The target is the acyl carrier protein of bacterial malonate decarboxylase. Its sequence: MTKRGYVGVVASGDLEILVEPSPNDIAQVTIRTQTEGFGPIWQAIFDRFFQDNNIAAQIQINDFGATPGVVNLRLAQVVEVID

The binder is an antibody Fv, which starts as: VH: QVQLVQSGAEVKKPGASVKVSCKAFGYTSTDYYMHWVRQAPGQGLEWVGWIDFKSGQTRYAQKFQGRVTMTRDTSISTAYMELSRLRSDDTAVYYCARAKSPDQGPSFAYWGQGTMVTVSS VL: DIQMTQSPSSVSASVGDRVTIACQASQSIEDFLNWYQQRPGKAPQLLIYKASSLASGVPSRFSGSGSGTDFTLTINSLQPEDFATYYCQQIYEYPFTFGGGTKLEIK

The predicted pose of the binder on its target:
Amino acid sequence: MTKRGYVGVVASGDLEILVEPSPNDIAQVTIRTQTEGFGPIWQAIFDRFFQDNNIAAQIQINDFGATPGVVNLRLAQVVEVID
Amino acid sequence: QVQLVQSGAEVKKPGASVKVSCKAFGYTSTDYYMHWVRQAPGQGLEWVGWIDFKSGQTRYAQKFQGRVTMTRDTSISTAYMELSRLRSDDTAVYYCARAKSPDQGPSFAYWGQGTMVTVSS
Amino acid sequence: DIQMTQSPSSVSASVGDRVTIACQASQSIEDFLNWYQQRPGKAPQLLIYKASSLASGVPSRFSGSGSGTDFTLTINSLQPEDFATYYCQQIYEYPFTFGGGTKLEIK
Repeated sequence: MTKRGYVGVVASGDLEILVEPSPNDIAQVTIRTQTEGFGPIWQAIFDRFFQDNNIAAQIQINDFGATPGVVNLRLAQVVEVID
Repeated sequence: QVQLVQSGAEVKKPGASVKVSCKAFGYTSTDYYMHWVRQAPGQGLEWVGWIDFKSGQTRYAQKFQGRVTMTRDTSISTAYMELSRLRSDDTAVYYCARAKSPDQGPSFAYWGQGTMVTVSS
Repeated sequence: DIQMTQSPSSVSASVGDRVTIACQASQSIEDFLNWYQQRPGKAPQLLIYKASSLASGVPSRFSGSGSGTDFTLTINSLQPEDFATYYCQQIYEYPFTFGGGTKLEIK
């Protein structure tokens, strides 16, 4: 992938995702949250995302209380943008 | 160990408002969401929403949007839920609840004892 | 909204029996499902989180399984104190919906 991708909404219960090409060809996720959100339970979702899409990318997330379903939705959207 | 203690039972008329409090004991931080769940007599459980205790941000189930307001006072470790324009079908026990830790997600390990709100003419 | 359907709505069983309670989601919720026990007149108590993880202090006779849309709660060797109503809850997306409950009656 050669493009940056941005999806999401700054709203309670949602998140923003920025995806960038990885400079060292390693998949990385960084999560910023206002409060300790639901992020710790999302690890399996990220593991599947990288495995399924075979992507070496840096992903930055601003979390506003997102749920697993919204995380999956936004990740699917970002794949479409960076394609 | 966290303990959640709620305010006492309320009897209200249709059209009124009610404000239920939930005081937390045993906390060492403000980094959590306080959830509210209600249960009509003889019925199941219904999630009302949450308040981020640290920031004051809220999320409500759509059916309560416009009638519910959640607030908190960090200085006394207390969360509040106010429900306005009460109807008879708002008669329920209202619980506050929260997770034990972030690694379990929103799994409600701690519950208040419940506050009965009765709406009758 | 994700609908959670529990079955059966009630069950009557004897002490020592094995009881299985089912919960079905209207769409995949992966393993983001909790189980609660509610004894009469009491607040609910967490039994199982993330489909199969036993909450602190919960007896090992309780177990949860399933993923996707179909989940089960199993009580092995039913005890008199297990008389209660059991609820599943999805935490996959807002609003966090509960099943309608399964009332377990001890004979």

The site spans two helical stretches, P40 to R48 and P68 to N72, and nearby loops around S12, Q34 to G39 and G65 to T67. Target residues have no prefix, while H: and L: mark the binder's heavy and light chains, each numbered sequentially. Every structure and binding change here comes from a computer model, and none is measured. Each step makes substitutions in the running best, initially the starting design, and is compared with it.

Which word fits the predicted binding of H:T58V/L:Y92N, stronger or weaker? Weaker. In the starting design, the backbone of H:T58 in CDR-H2 hydrogen-bonds to S12. L:Y92 in CDR-L3 rests against P68 and G69, bonds to N72, and uses its backbone to bond to T67 and G69. The variant cannot be placed reliably on the target, so we cannot tell which contacts suffer. The starting design stays.

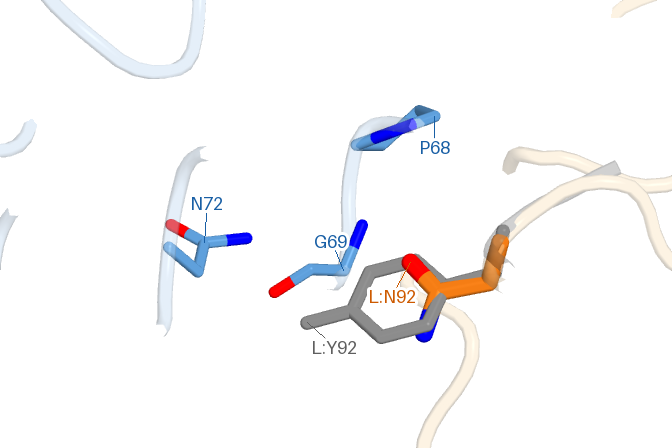
L:Y92N is shown with target P68, G69 and N72, the old side chain in gray, the new in orange and the target residues in blue. Throughout, dashed lines are the polar contacts of just the one model drawn; the text goes by what most predictions agree on, which may be fewer bonds.

Does H:T58L/L:K50Q hold the target more tightly? The prediction says yes. H:L58 keeps the bond to S12, which needs only its backbone. In CDR-L2, L:K50 only grazes I41, whereas L:Q50 settles against it. A neutral amide may suit that hydrophobic neighbor better than a charge does, though either substitution could supply the gain. Both carry forward.

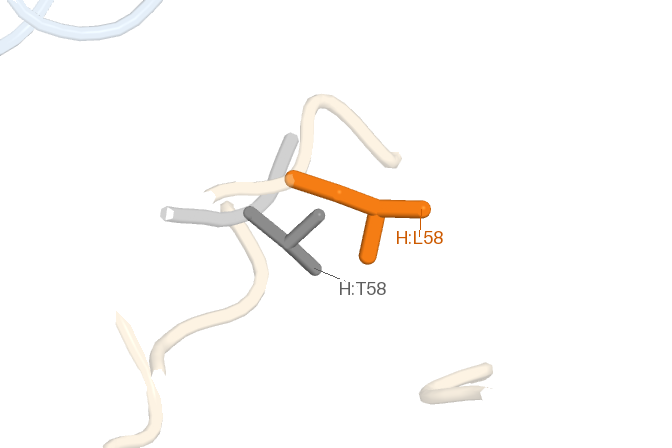
H:T58L is shown with no target residue near enough to be drawn.

If H:L58T/H:G105P goes in, is the complex more or less stable? Less stable, as modelled. The S12 bond survives. In CDR-H3, H:G105 bonds backbone to backbone with G37, while proline, which has no amide hydrogen, leans on P40 and I41 instead. H:D31 gains contact with T35 and L:D31 a salt bridge to R48, but H:D52 loses T35 and H:P106 loses F38. The exchange seems a poor one, and we keep neither substitution.

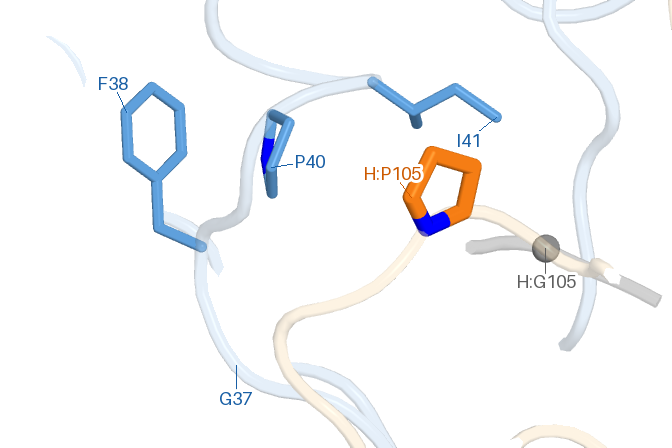
H:G105P is shown with target G37, F38, P40 and I41.

How does H:T30P/L:F96W change affinity? It is predicted to lower it sharply. H:T30 in CDR-H1 has no lasting target contact, and L:F96 in CDR-L3 lies against T67. Tryptophan might crowd that spot, or proline might distort its loop, but there is no dependable structure of the variant complex to decide. The running best stands.

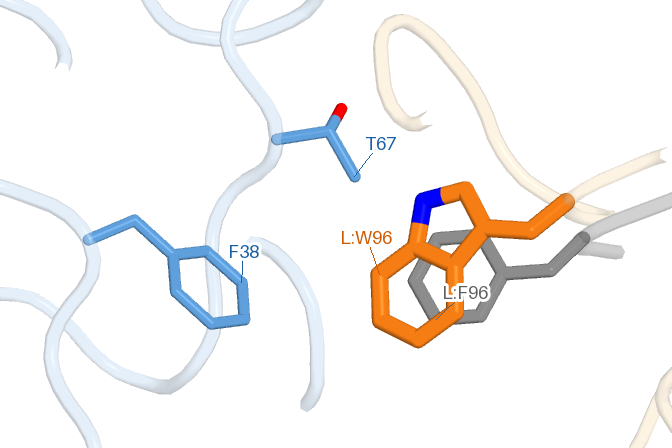
L:F96W is shown with target F38 and T67.

Is binding stronger or weaker with H:G105L/L:F32R? Much weaker, by prediction. The ring of L:F32 in CDR-L1 sits among F38, I41, I45 and P68, a nonpolar patch where a charge would probably be costly to bury. Leucine may also restrict the backbone with which H:G105 reaches G37. No trustworthy arrangement emerges to confirm either idea, and both substitutions are dropped.

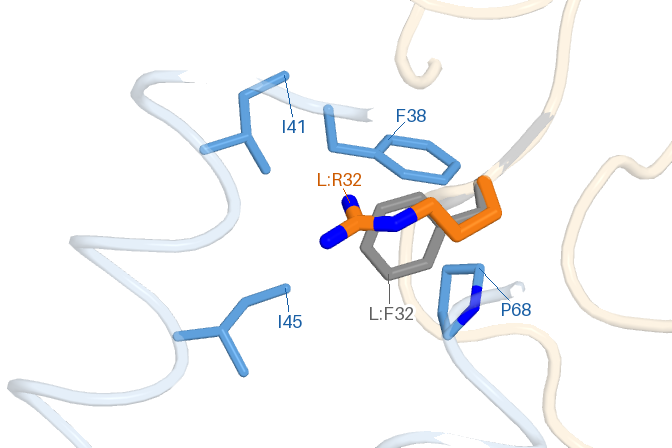
L:F32R is overlaid on the earlier design's pose, with target F38, I41, I45 and P68.

Does H:A99N/L:Y92N/L:F96S tighten the grip? In the model, yes. L:N92 keeps the backbone bonds to T67 and G69, trading tyrosine's packing and N72 bond for another bond to the G69 backbone. H:N99 in CDR-H3 gives up a faint touch on E36, and L:S96 leaves T67.

The binder also shifts: H:W50 meets G65 and L:D31 forms a salt bridge with R48, while H:Y33 and H:D52 release T35. Smaller CDR-L3 side chains may allow a better seating. All three substitutions carry forward. Since L:Y92N also appears in the losing first step, the company a substitution keeps evidently matters.

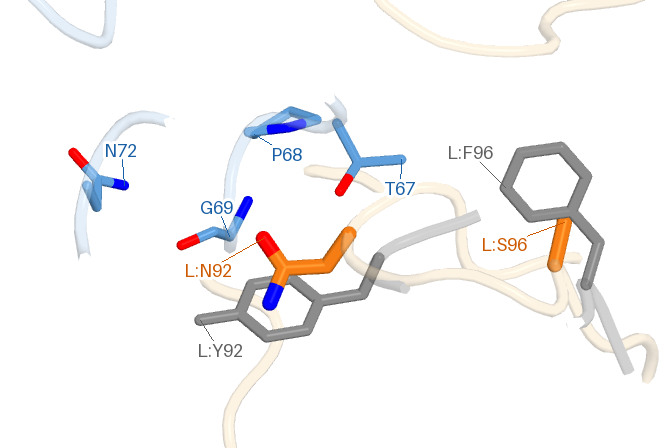
L:Y92N and L:F96S are shown with target T67, P68, G69 and N72.

Would H:Y32L/H:R59Q/L:E93R make the complex more or less stable? Far less stable, the computation suggests. In the running best, H:Y32 merely brushes Q34 and L:E93 brushes T67, while H:R59 hydrogen-bonds to the S12 backbone. Shorter glutamine might miss that bond, and reversing a charge in CDR-L3 might unsettle the loop. The variant's placement is too uncertain to say, and we set it aside.

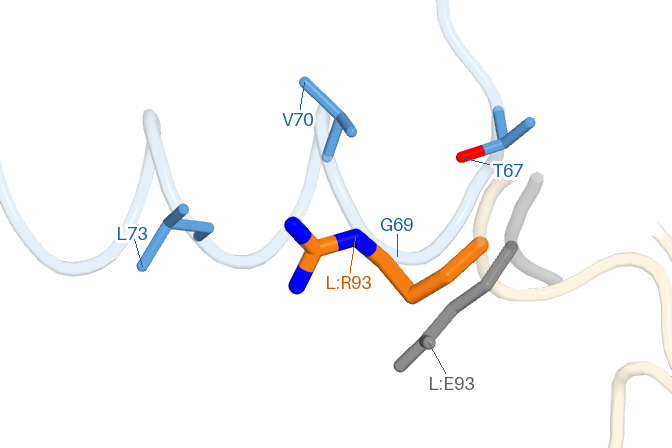
L:E93R is shown with target T67, G69, V70 and L73.

What does H:Q104D/L:F32R do to affinity? Predicted affinity falls steeply. H:Q104 in CDR-H3 lies against I41 and W42, and L:F32 against I41, I45 and P68, so both substitutions put charge where the target is nonpolar. No reliable complex results, and neither is kept. Suspicion of L:F32R grows, although neither of its appearances isolates it.

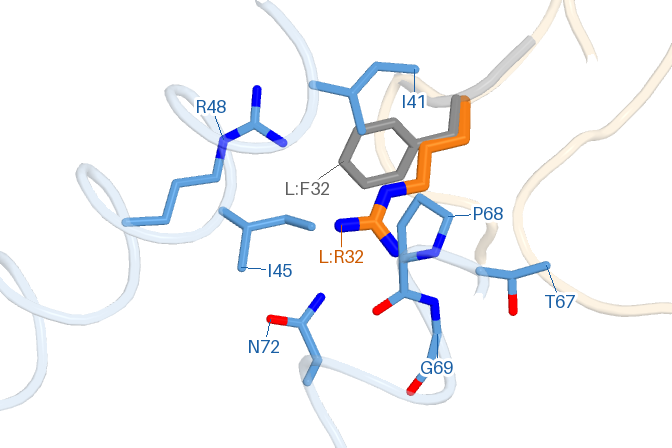
L:F32R is overlaid on the earlier design's pose, with target residues including I41, I45, R48 and P68.

Should we call H:Y33K/L:N92Y/L:E93D a stronger or a weaker binder? Much weaker, as computed. H:Y33 in CDR-H1 presses on Q34 and G65 and bonds to the G65 backbone, a role that flexible, charged lysine may fill poorly. The other substitutions alter L:N92, bonded to T67 and G69, and L:E93, which skims T67. Without a credible structure the blame stays shared, and the running best is unchanged.

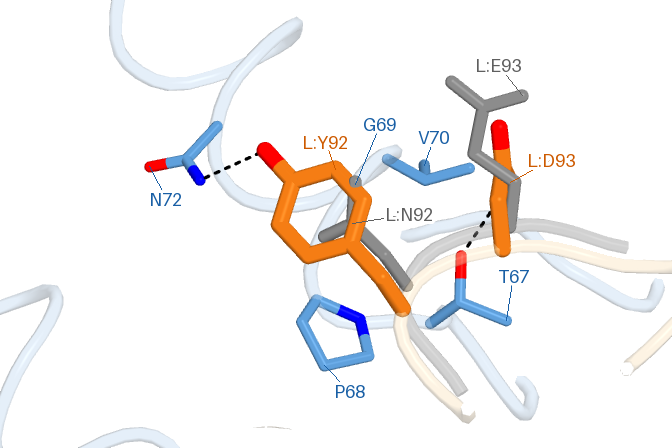
L:N92Y and L:E93D are shown with target T67, P68, G69, V70 and N72.

Does H:P102E/H:Q104L hold on more tightly? Yes, according to the prediction. Where H:Q104 reaches only I41 and W42, H:L104 also meets A66, T67, P68 and V71, apparently filling a hydrophobic pocket between the helices. H:E102 exchanges proline's contact with T35 for a backbone-to-backbone bond with G39. Between them, H:D103 gains bonds to the backbones of I41 and W42, near a helix start, where aspartate is often well suited. The pair carries forward and shares the credit.

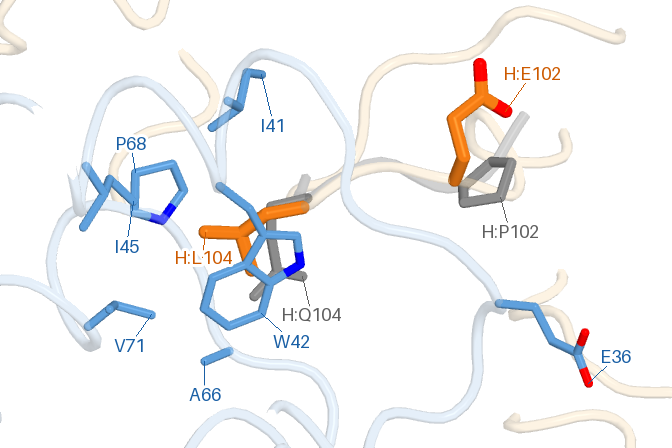
H:Q104L and H:P102E are shown with target residues including E36, I41, W42, P68 and V71.

With H:L104S/L:N92Y, is the complex more or less stable? It is expected to be less stable. Small, polar H:S104 leaves the pocket for T35, and H:D103 loses its hold on G39 and I41. L:Y92 recovers its packing on P68 and G69 and its N72 bond, and L:F32 gains A44, but these seem not to repay the losses in CDR-H3. We keep the running best.

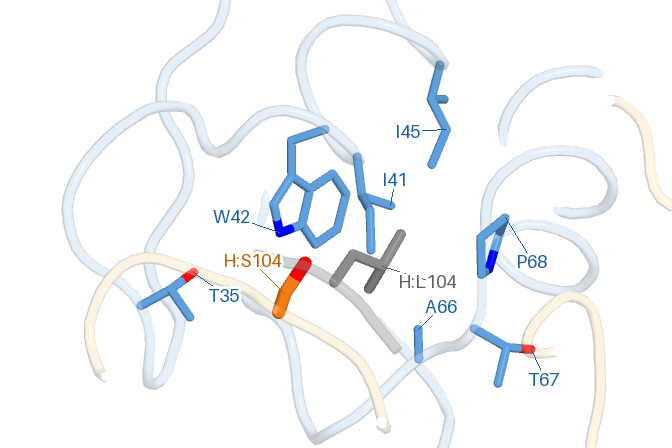
H:L104S is shown with target residues including T35, I41, W42, T67 and P68.

How does affinity respond to H:L104S/L:S96F? The modelled affinity drops greatly. Serine makes only glancing contact with T35, I41 and W42. L:F96 returns to T67, but H:W50 and H:R59 stop packing against S12 and H:Q57 loses its bond there. A vacated pocket together with a loosened CDR-H2 could explain the size of the fall. Neither substitution stays.

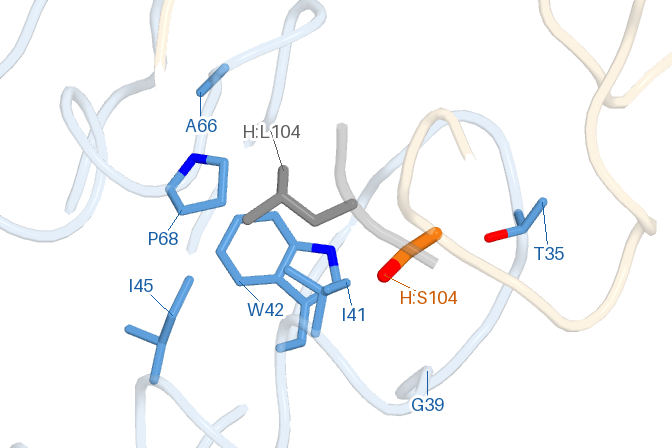
H:L104S is shown with target residues including T35, G39, I41 and W42.

Stronger or weaker: which describes binding by H:N99A/H:E102P/L:Q50K? Far weaker, the model predicts. All three restore starting residues. H:N99 has no stable contact to lose, but proline may cost H:E102's backbone bond to G39, and lysine may spoil L:Q50's fit against I41. The variant finds no convincing position on the target, so the cause remains open, and we discard it.

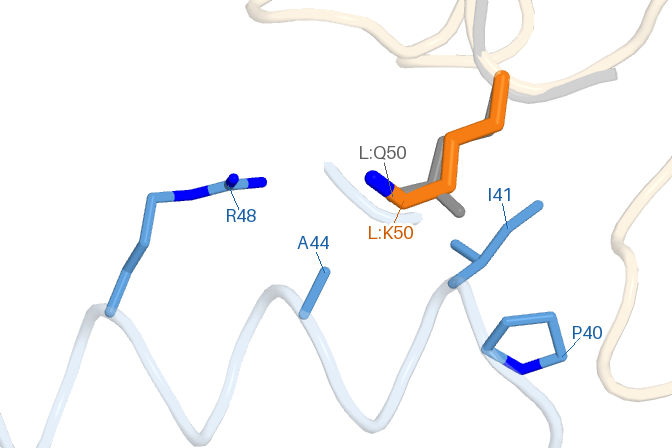
L:Q50K is shown with target P40, I41, A44 and R48.

Does H:E102P/H:L104I/L:N92Y grip more firmly? Seemingly not; its predicted grip stays similar. H:I104 keeps leucine's contacts and adds I45, and L:Y92 covers P68 and G69. Against that, H:P102 loses the G39 bond, only skimming that loop, and L:Q50 slips off I41. The pocket appears to accept either branched side chain, and H:E102P is tolerable in this company. The running best stays.

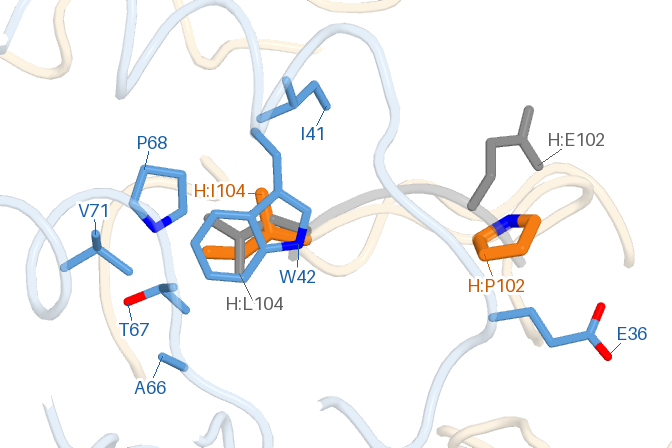
H:L104I and H:E102P are shown with target residues including E36, I41, W42, P68 and V71.

If the binder takes H:L104Y/H:G105V, does the complex gain or lose stability? It is predicted to lose stability. H:Y104 retains most pocket contacts and bonds to the A66 backbone, but misses V71. H:V105 loses glycine's light touch on A66 and P68, while H:Q57's bond to S12 and H:R59's packing there disappear. Extra bulk at either position may nudge the binder out of place. Neither is adopted.

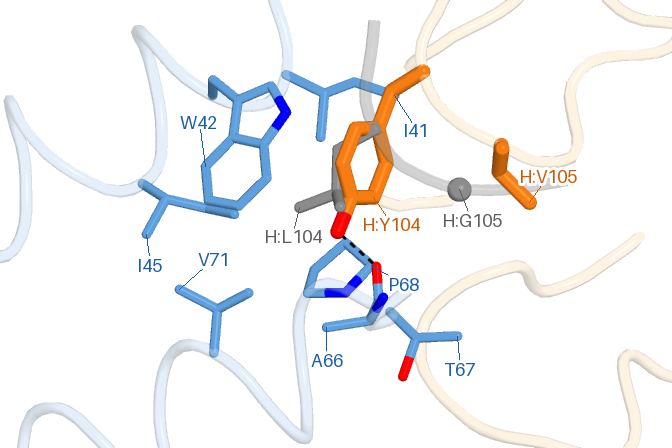
H:L104Y and H:G105V are shown with target residues including I41, W42, A66 and V71.

How does H:Y33F/L:N92Y change affinity? Computed affinity is about the same. Lacking the hydroxyl, H:F33 loses the bond to G65, but its ring still lies there and meets T35 in place of Q34. L:Y92 keeps the backbone bonds and swaps asparagine's extra G69 bond for packing and a bond to N72. Each substitution may be neutral, or they may cancel. The running best is retained.

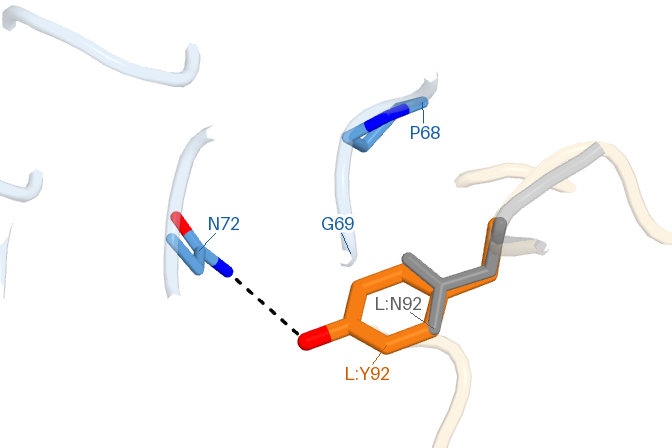
L:N92Y is shown with target P68, G69 and N72.

The overall best thus comes from the tenth step and carries H:T58L/H:A99N/H:P102E/H:Q104L/L:K50Q/L:Y92N/L:F96S. It is predicted to bind far better than the starting design, with moderate confidence in the modelled interface. Its sequence: VH: QVQLVQSGAEVKKPGASVKVSCKAFGYTSTDYYMHWVRQAPGQGLEWVGWIDFKSGQLRYAQKFQGRVTMTRDTSISTAYMELSRLRSDDTAVYYCARNKSEDLGPSFAYWGQGTMVTVSS VL: DIQMTQSPSSVSASVGDRVTIACQASQSIEDFLNWYQQRPGKAPQLLIYQASSLASGVPSRFSGSGSGTDFTLTINSLQPEDFATYYCQQINEYPSTFGGGTKLEIK

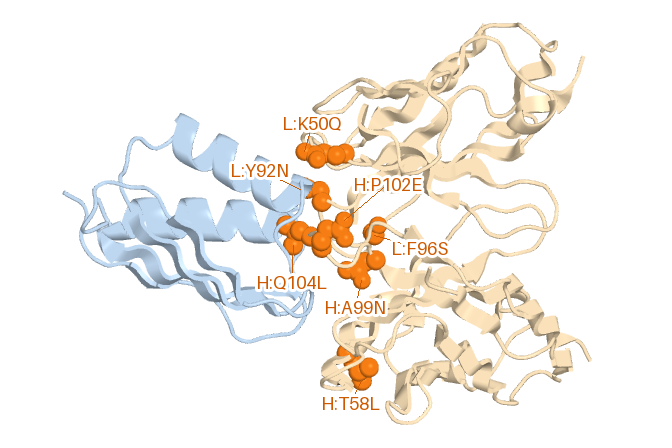
The whole final complex is shown with the target pale blue, the binder pale orange and the side chains that differ from the start as orange spheres.

So what does this target want from a binder? The predictions favor a branched hydrophobic side chain, leucine or isoleucine, at H:104, set among I41, W42, P68 and V71, with H:D103 bonding to the neighboring helix backbone. Around I41 they favor a nonpolar ring at L:32 and neutral glutamine at L:50, while acidic L:E30 and L:D31 pair with R48.

Much of the rest relies on backbone atoms. H:E102 bonds to G39, and either asparagine or tyrosine at L:92 can hold T67 and G69. Aromatic H:Y33, H:W50 and L:Y94 gather around G65, and H:Q57, H:L58 and H:R59 secure S12. The favored design stays small at H:105 and L:96.

The predictions disfavor charge at L:32, H:33 or H:104, serine or tyrosine at H:104, added bulk at H:105 or L:96, and changes that loosen the hold on S12. Because every substitution comes with partners, these preferences are inferred from combinations and remain to be tested singly.